# Substitutions in a minibinder against an HNH domain-containing protein

The target was an HNH domain-containing protein from Betaproteobacteria.

Target sequence: MTPEQFVKQFRWSLETFQVAREAQFRCVYCGHSFFDSVDAWTQFNVDHLRPGSAGERDERAENKVAACWTCNKLKSNFDPGEGVAEANRDDLIGIAKEFIEKARQVRNAKVVAMREASRKLI

Starting binder: SRERRERVLARHRAFLRSLLRWFRDQGAGMFDNAEEAIEFAREVFEEFLRYFGGVSLDDPDVQAIFEDYLRELRAVMRSQ

This is the structural model for those sequences.
Amino acid sequence: MTPEQFVKQFRWSLETFQVAREAQFRCVYCGHSFFDSVDAWTQFNVDHLRPGSAGERDERAENKVAACWTCNKLKSNFDPGEGVAEANRDDLIGIAKEFIEKARQVRNAKVVAMREASRKLI
Amino acid sequence: SRERRERVLARHRAFLRSLLRWFRDQGAGMFDNAEEAIEFAREVFEEFLRYFGGVSLDDPDVQAIFEDYLRELRAVMRSQ
């Protein structure tokens, strides 16, 4: 099946398809496949690697990655390349991935604590 | 060179500015106290230094930049 046939059959924009295909249809940060379930698919987003403000955001393809909604929310407005003109795309992805993994660990510890506390509710 | 060193330090300040914006926007609410936020910020900054470092956290100028940042981060955490 050609890319053109794929985007037509499944009603993708070509741009979004290319972003997802480059990520092998996985979140570039956590590696979760968007094809594992309806829930996984619902998580699909295009993340702006360097977020910027809405009026100043770099809309070029090299600033776009496929990411799940959870990773996108954890990253939020964090800019992995602030002040680093020579950073390549892979470096920025790596910094953002490490940031998100650390933020996820913090969030998970809070969820675990909440679960444990919920078992003691009166 | 002096110019290269000043450029590297400016990079470190810019990165920490981005991280502080993240804390102000929503990151601070993820932490129970300033000490947890500081440990997180240190780990993130150390990883950044591995990617783009021309100097290390042992460098007095880098430490001064990070200590200035920590004062701001503590202020953000107190305003919770």
């Amino acid at each position: 099946m050609t890319p053109e046939q794929f985007v037509k059959q499944f009603r993708w924009s070509l741009e979004t398809f290319q972003v997802a295909r480059e990520a092998q249809f996985r979140c570039v940060y956590c590696g979760h496949s968007f094809f594992d379930s309806v829930d996984a698919w619902t998580q699909f987003n295009v993340d702006h690697l360097r977020p910027g403000s809405a009026g100043e955001r770099d809309e070029r393809a090299e600033n776009k990655v496929a990411a799940c909604w959870t990773c996108n929310k954890l990253k939020s407005n964090f800019d992995p390349g602030e002040g680093v003109a020579e950073a390549n795309r892979d470096d920025l992805i790596g910094i953002a991935k490490e940031f998100i993994e650390k933020a996820r660990q913090v969030r998970n510890a809070k969820v675990v604590a909440m679960r444990e506390a919920s078992r003691k509710l009166i | 060179s002096r110019e290269r060193r000043e450029r590297v330090l400016a990079r470190h300040r810019a990165f920490l500015r981005s991280l502080l914006r993240w804390f102000r926007d929503q990151g601070a609410g993820m932490f129970d106290n300033a000490e947890e936020a500081i440990e997180f910020a240190r780990e993130v900054f150390e990883e950044f230094l591995r990617y783009f470092g021309g100097v290390s956290l042992d460098d007095p100028d880098v430490q001064a930049i990070f200590e200035d940042y920590l004062r701001e981060l503590r202020a953000v955490m107190r305003s919770q």

All structures and binding changes here were predicted by computation, not observed experimentally.

## S18T

Binder S18, in helix 1, hydrogen-bonded to the target's D79 backbone and rested against E82. The S18T design showed greatly reduced predicted binding. It had no reliable pose, so the contacts could not explain the loss.

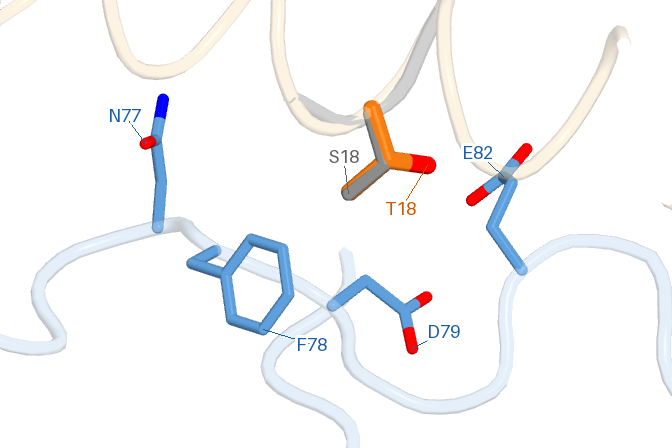
S18T overlaid on the baseline pose, with the old side chain gray, the new one orange, and target F78, D79 and E82 blue. Only one of the repeated predictions is pictured each time, with dashes for its possible hydrogen bonds; the description keeps to bonds found in a majority of the models.

## L19Y

Binder L19, next along the helix, lay against target F78 and F99. L19Y seemed to diminish predicted affinity. Tyrosine kept both contacts, but binder W22 and Q26 lost hydrogen bonds to target L74 and S76, respectively. The larger ring may have displaced its neighbors.

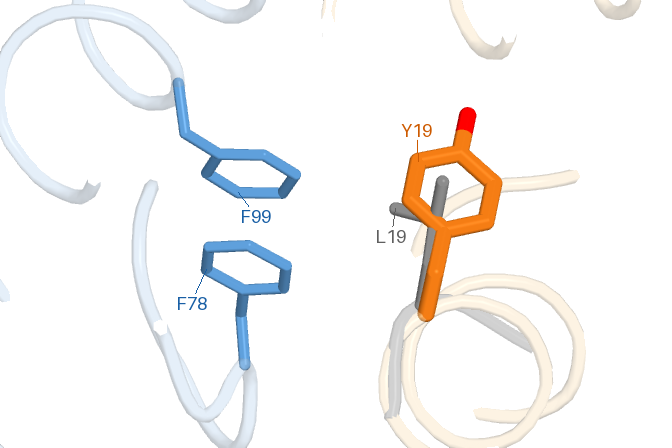
L19Y beside target F78 and F99.

## F40T

In helix 2, binder F40 covered target F99, K102 and A103. F40T gave a large predicted affinity loss. Threonine only grazed target K102 and V106, probably being too short to fill the space the ring had occupied.

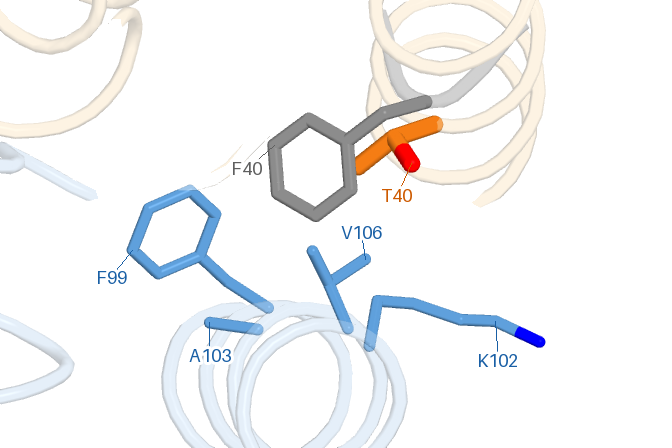
F40T with target F99, K102, A103 and V106.

## A14F and F15D

In helix 1, binder A14 touched target E82, and F15 touched target F78. Given A14F and F15D, the binder was expected to bind far worse. No convincing pose emerged. Either added bulk or a charge against an aromatic surface could have been responsible.

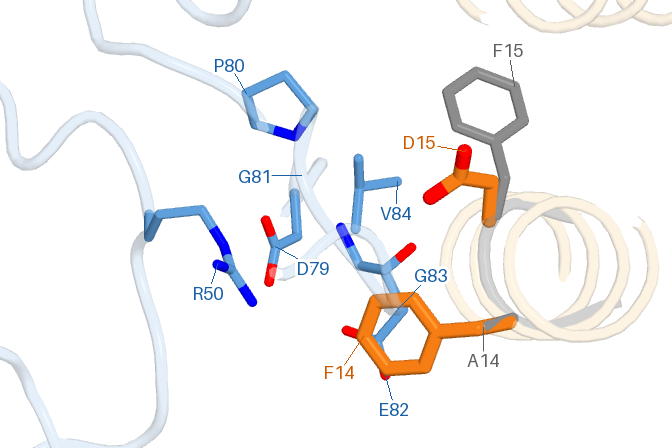
A14F and F15D overlaid on the baseline pose near target D79 through V84.

## F31Y, E43M and E47K

The binder's loop residue F31 met target V106, while E43 and E47 in helix 2 met target K102 and E98, respectively. When it came to F31Y, E43M and E47K, modelled binding got much worse. Lysine might have relieved the repulsion from target E98, but without a dependable pose the cause stayed unclear.

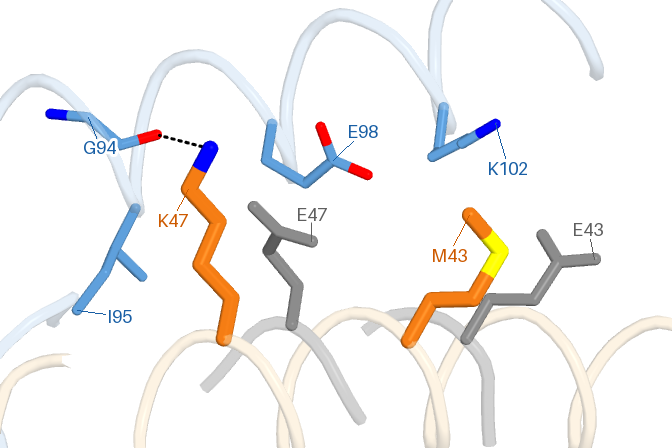
E47K and E43M with target I95, E98 and K102.

## F48Y

Binder F48, in helix 2, sat against target V84. The F48Y design showed improved predicted binding and became the baseline. Tyrosine kept that contact and added a hydrogen bond to the target's G83 backbone. Its hydroxyl plausibly suited a loop offering backbone polar groups beside a nonpolar side chain, outweighing the loss of polar links to target D79 and E82.

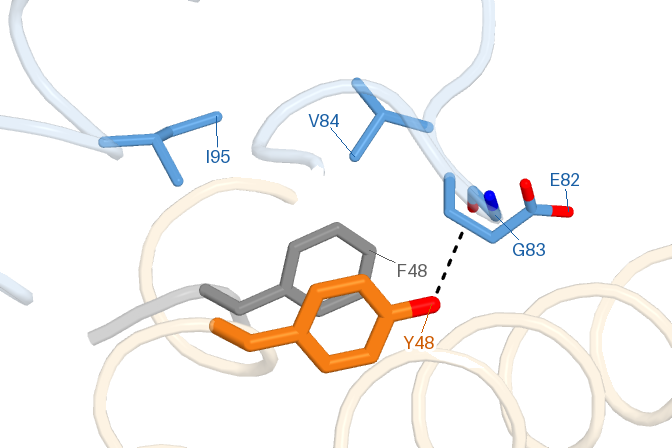
F48Y with target E82, G83, V84 and I95.

## W22T, V44Q and Y48H

Binder W22, in helix 1, contacted target F78 and F99 and hydrogen-bonded to the L74 and K75 backbones. Binder V44 touched target F99, and Y48 engaged target G83 and V84. Together, W22T, V44Q and Y48H seemed to cut predicted affinity sharply. The pose became uncertain, perhaps because so much nonpolar surface had gone.

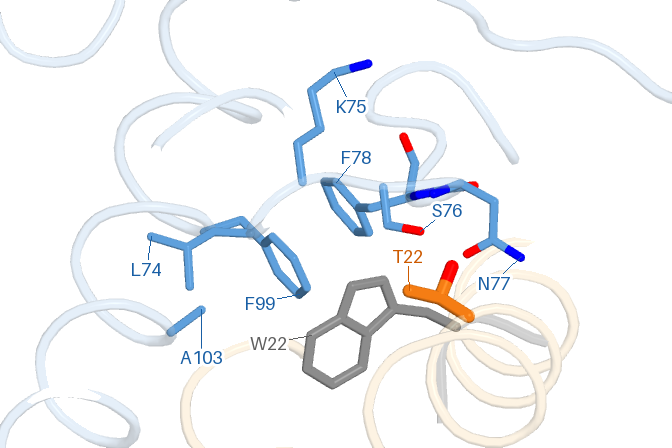
W22T overlaid on the baseline pose near target L74, K75, F78 and F99.

## S18H and M30K

Binder S18 touched target E82, while M30, at the end of helix 1, lay along target A103, V106 and R107. S18H with M30K brought a steep predicted affinity loss and no trustworthy pose. A likely contributor was the new positive charge near target R107, though histidine could also have hurt.

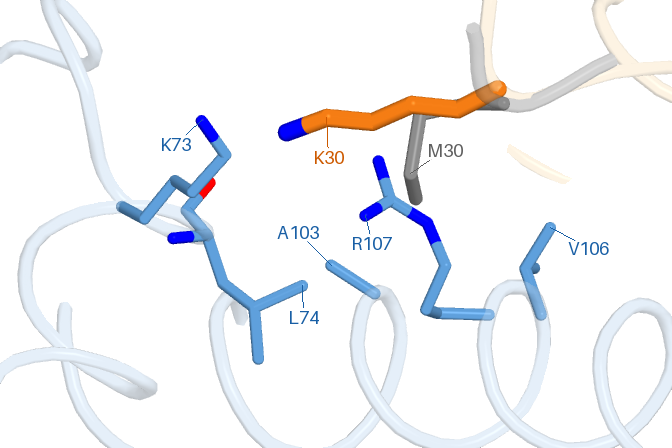
M30K overlaid on the baseline pose near target A103, V106 and R107.

## F15T, S18Y and Y51F

Binder F15 and S18 contacted target F78 and E82, respectively, and Y51 in helix 2 contacted target I95. With F15T, S18Y and Y51F, the binder was expected to bind much more weakly. It could not be placed reliably. Losing the F15 ring was one possible cause.

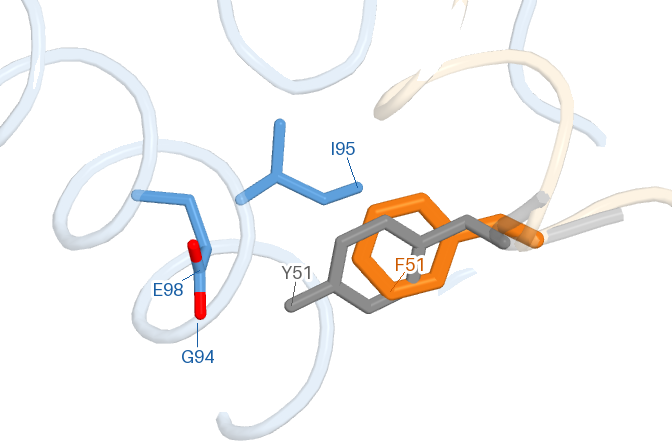
Y51F overlaid on the baseline pose near target G94, I95 and E98.

## A14V and W22M

Binder A14 bordered target E82, and W22 bridged the target's F78, F99 and nearby backbone. As for A14V with W22M, computed binding fell heavily, leaving no clear pose. Methionine lacks tryptophan's flat ring and side-chain hydrogen-bond donor, which may have mattered, although A14V was not tested separately.

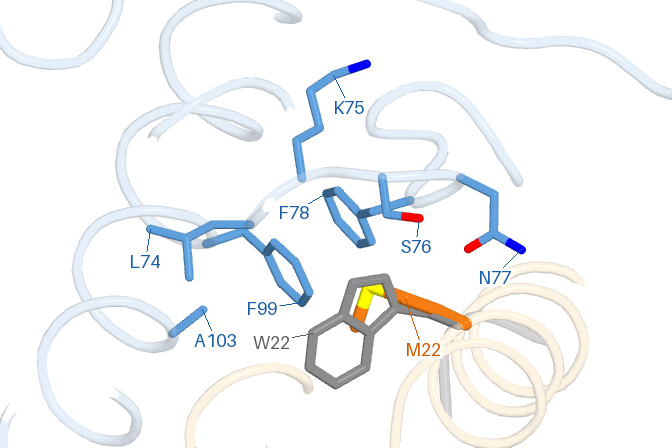
W22M overlaid on the baseline pose near target L74, F78 and F99.

## W22A, E43S and Y51F

Binder W22 occupied that same site, while E43 and Y51 touched target K102 and I95, respectively. The W22A, E43S and Y51F design showed much weaker predicted binding and no settled pose. Alanine probably left a cavity, but its effect was not isolated.

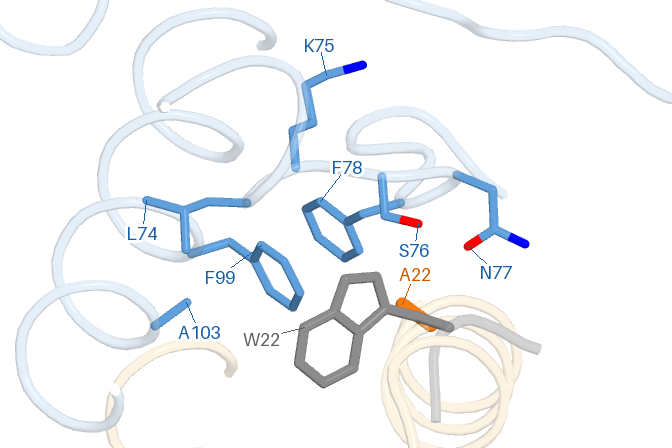
W22A with target L74, K75, F78 and F99.

## R21T, D25Q and Y51T

In helix 1, binder R21 brushed target N77 and E82, and D25 hydrogen-bonded to target S76. Binder Y51 leaned on target I95. R21T, D25Q and Y51T appeared to lower predicted affinity greatly.

Binder T21 made no consistent contact, Q25 bonded to target N77 instead, and T51 touched target D91 and I95. Binder W22 lost its bond to the target's L74 backbone, a possible contributor, but the contacts did not clearly explain so large a drop.

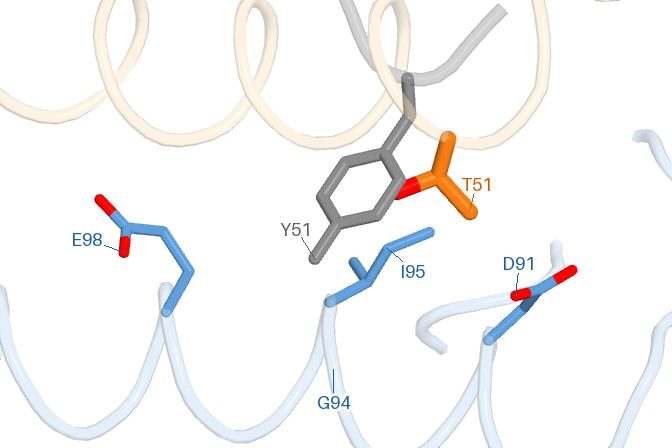
Y51T with target D91, G94, I95 and E98.

## R11I, L19V and D25N

In helix 1, binder R11 touched target G83 and A85, L19 touched target F78 and F99, and D25 bonded to target S76. R11I, L19V and D25N left predicted affinity roughly level and were not kept.

Binder I11 shifted to target V84, V19 retained only target F78, and N25 kept its hydrogen bond. Restored polar links to target D79 and E82 may have offset those lost at K75 and G83.

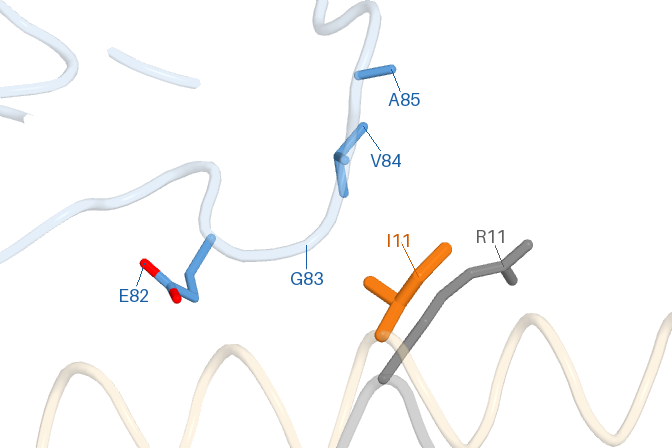
R11I with target G83, V84 and A85.

## E43D and E47T

Binder E43 lay against target K102, and E47 sat beside the similarly charged target E98. Given E43D and E47T, the binder was predicted to bind better, and both joined F48Y in the baseline.

Binder D43 kept its contact, while T47 touched target I95 and hydrogen-bonded to E98 and K102. Trading a repelling carboxylate for a neutral hydroxyl plausibly helped, though the gain belonged to the pair.

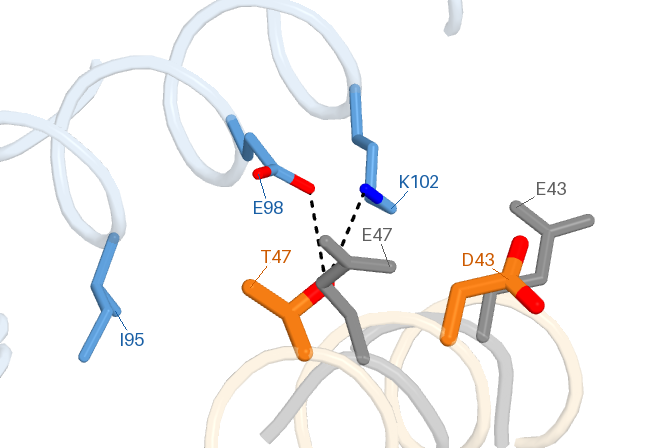
E47T and E43D with target I95, E98 and K102.

## F15N, M30Q and Y51M

Binder F15 met target F78, M30 met target A103, V106 and R107, and Y51 now met target D91, G94 and I95. When it came to F15N, M30Q and Y51M, predicted binding got far worse. No credible pose remained, perhaps because polar amides were poor replacements for hydrophobic side chains.

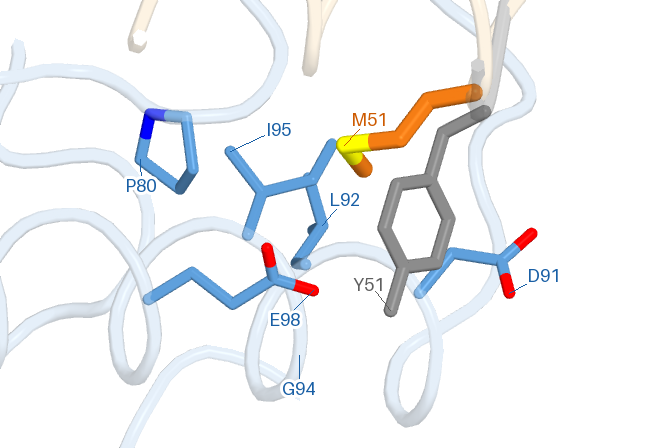
Y51M overlaid on the baseline pose near target D91, G94 and I95.

## S18T, Y51K and F52Q

Binder S18 touched target E82. In helix 2, Y51 covered target D91, G94 and I95, and F52 covered target V84, A87, D91 and I95. The S18T, Y51K and F52Q design showed stronger predicted binding and became the baseline.

Binder T18 added contact with target F78 and bonded to the D79 backbone. Binder K51 formed a salt bridge with target E98, while Q52 only skimmed the target's G83–A85 stretch. The new interactions may have outweighed the lost aromatic packing. Since S18T alone had fared badly in the starting binder, its effect apparently depended on the other substitutions present.

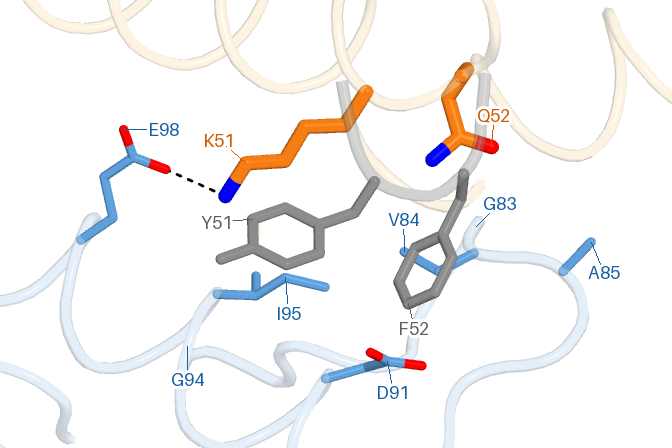
F52Q and Y51K with target V84, D91, I95 and E98.

## R11L

Binder R11 rested on target G83 and A85. R11L seemed to leave predicted affinity about intact and was not adopted. Leucine made the same contacts, suggesting that the charge mattered little here.

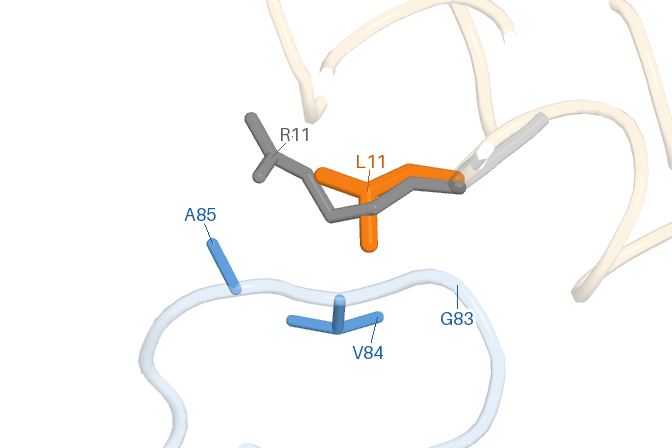
R11L with target G83, V84 and A85.

## The best design and what the predictions favored

The best design carried S18T, E43D, E47T, F48Y, Y51K and F52Q, and was predicted to bind far better than the starting binder.

Final sequence: SRERRERVLARHRAFLRTLLRWFRDQGAGMFDNAEEAIEFARDVFETYLRKQGGVSLDDPDVQAIFEDYLRELRAVMRSQ

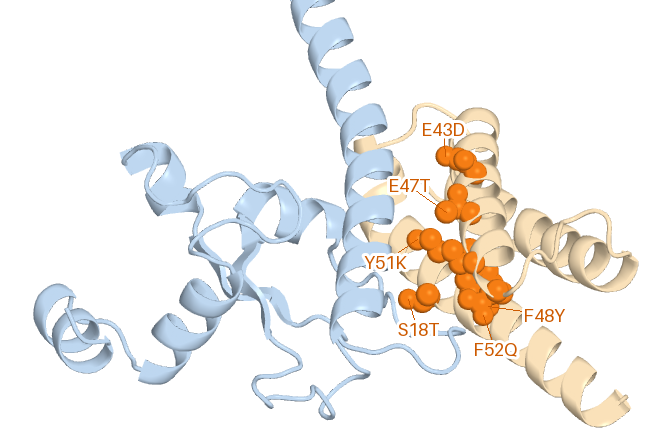
The final complex, with the target pale blue, the binder pale orange and the substituted side chains as orange spheres.

The predictions favored a hydrophobic core, with binder F15, L19, W22, F40 and V44 around target F78 and F99, and binder M30 and F31 near target V106. The case for a large ring was clearest at F40. Support for aromatic F15 and W22 and nonpolar M30 came only from combined substitutions.

Around that core, they favored matched polar groups on the binder: Y48 and, in this background, T18 bonding to the target's loop backbone, acidic D43 facing target K102, and neutral T47 and basic K51 near target E98. Binder position 11 tolerated aliphatic residues, and positions 51 and 52 did not have to stay aromatic. The predictions argued against putting tyrosine at binder position 19, shrinking the large core side chains, or making them polar or charged.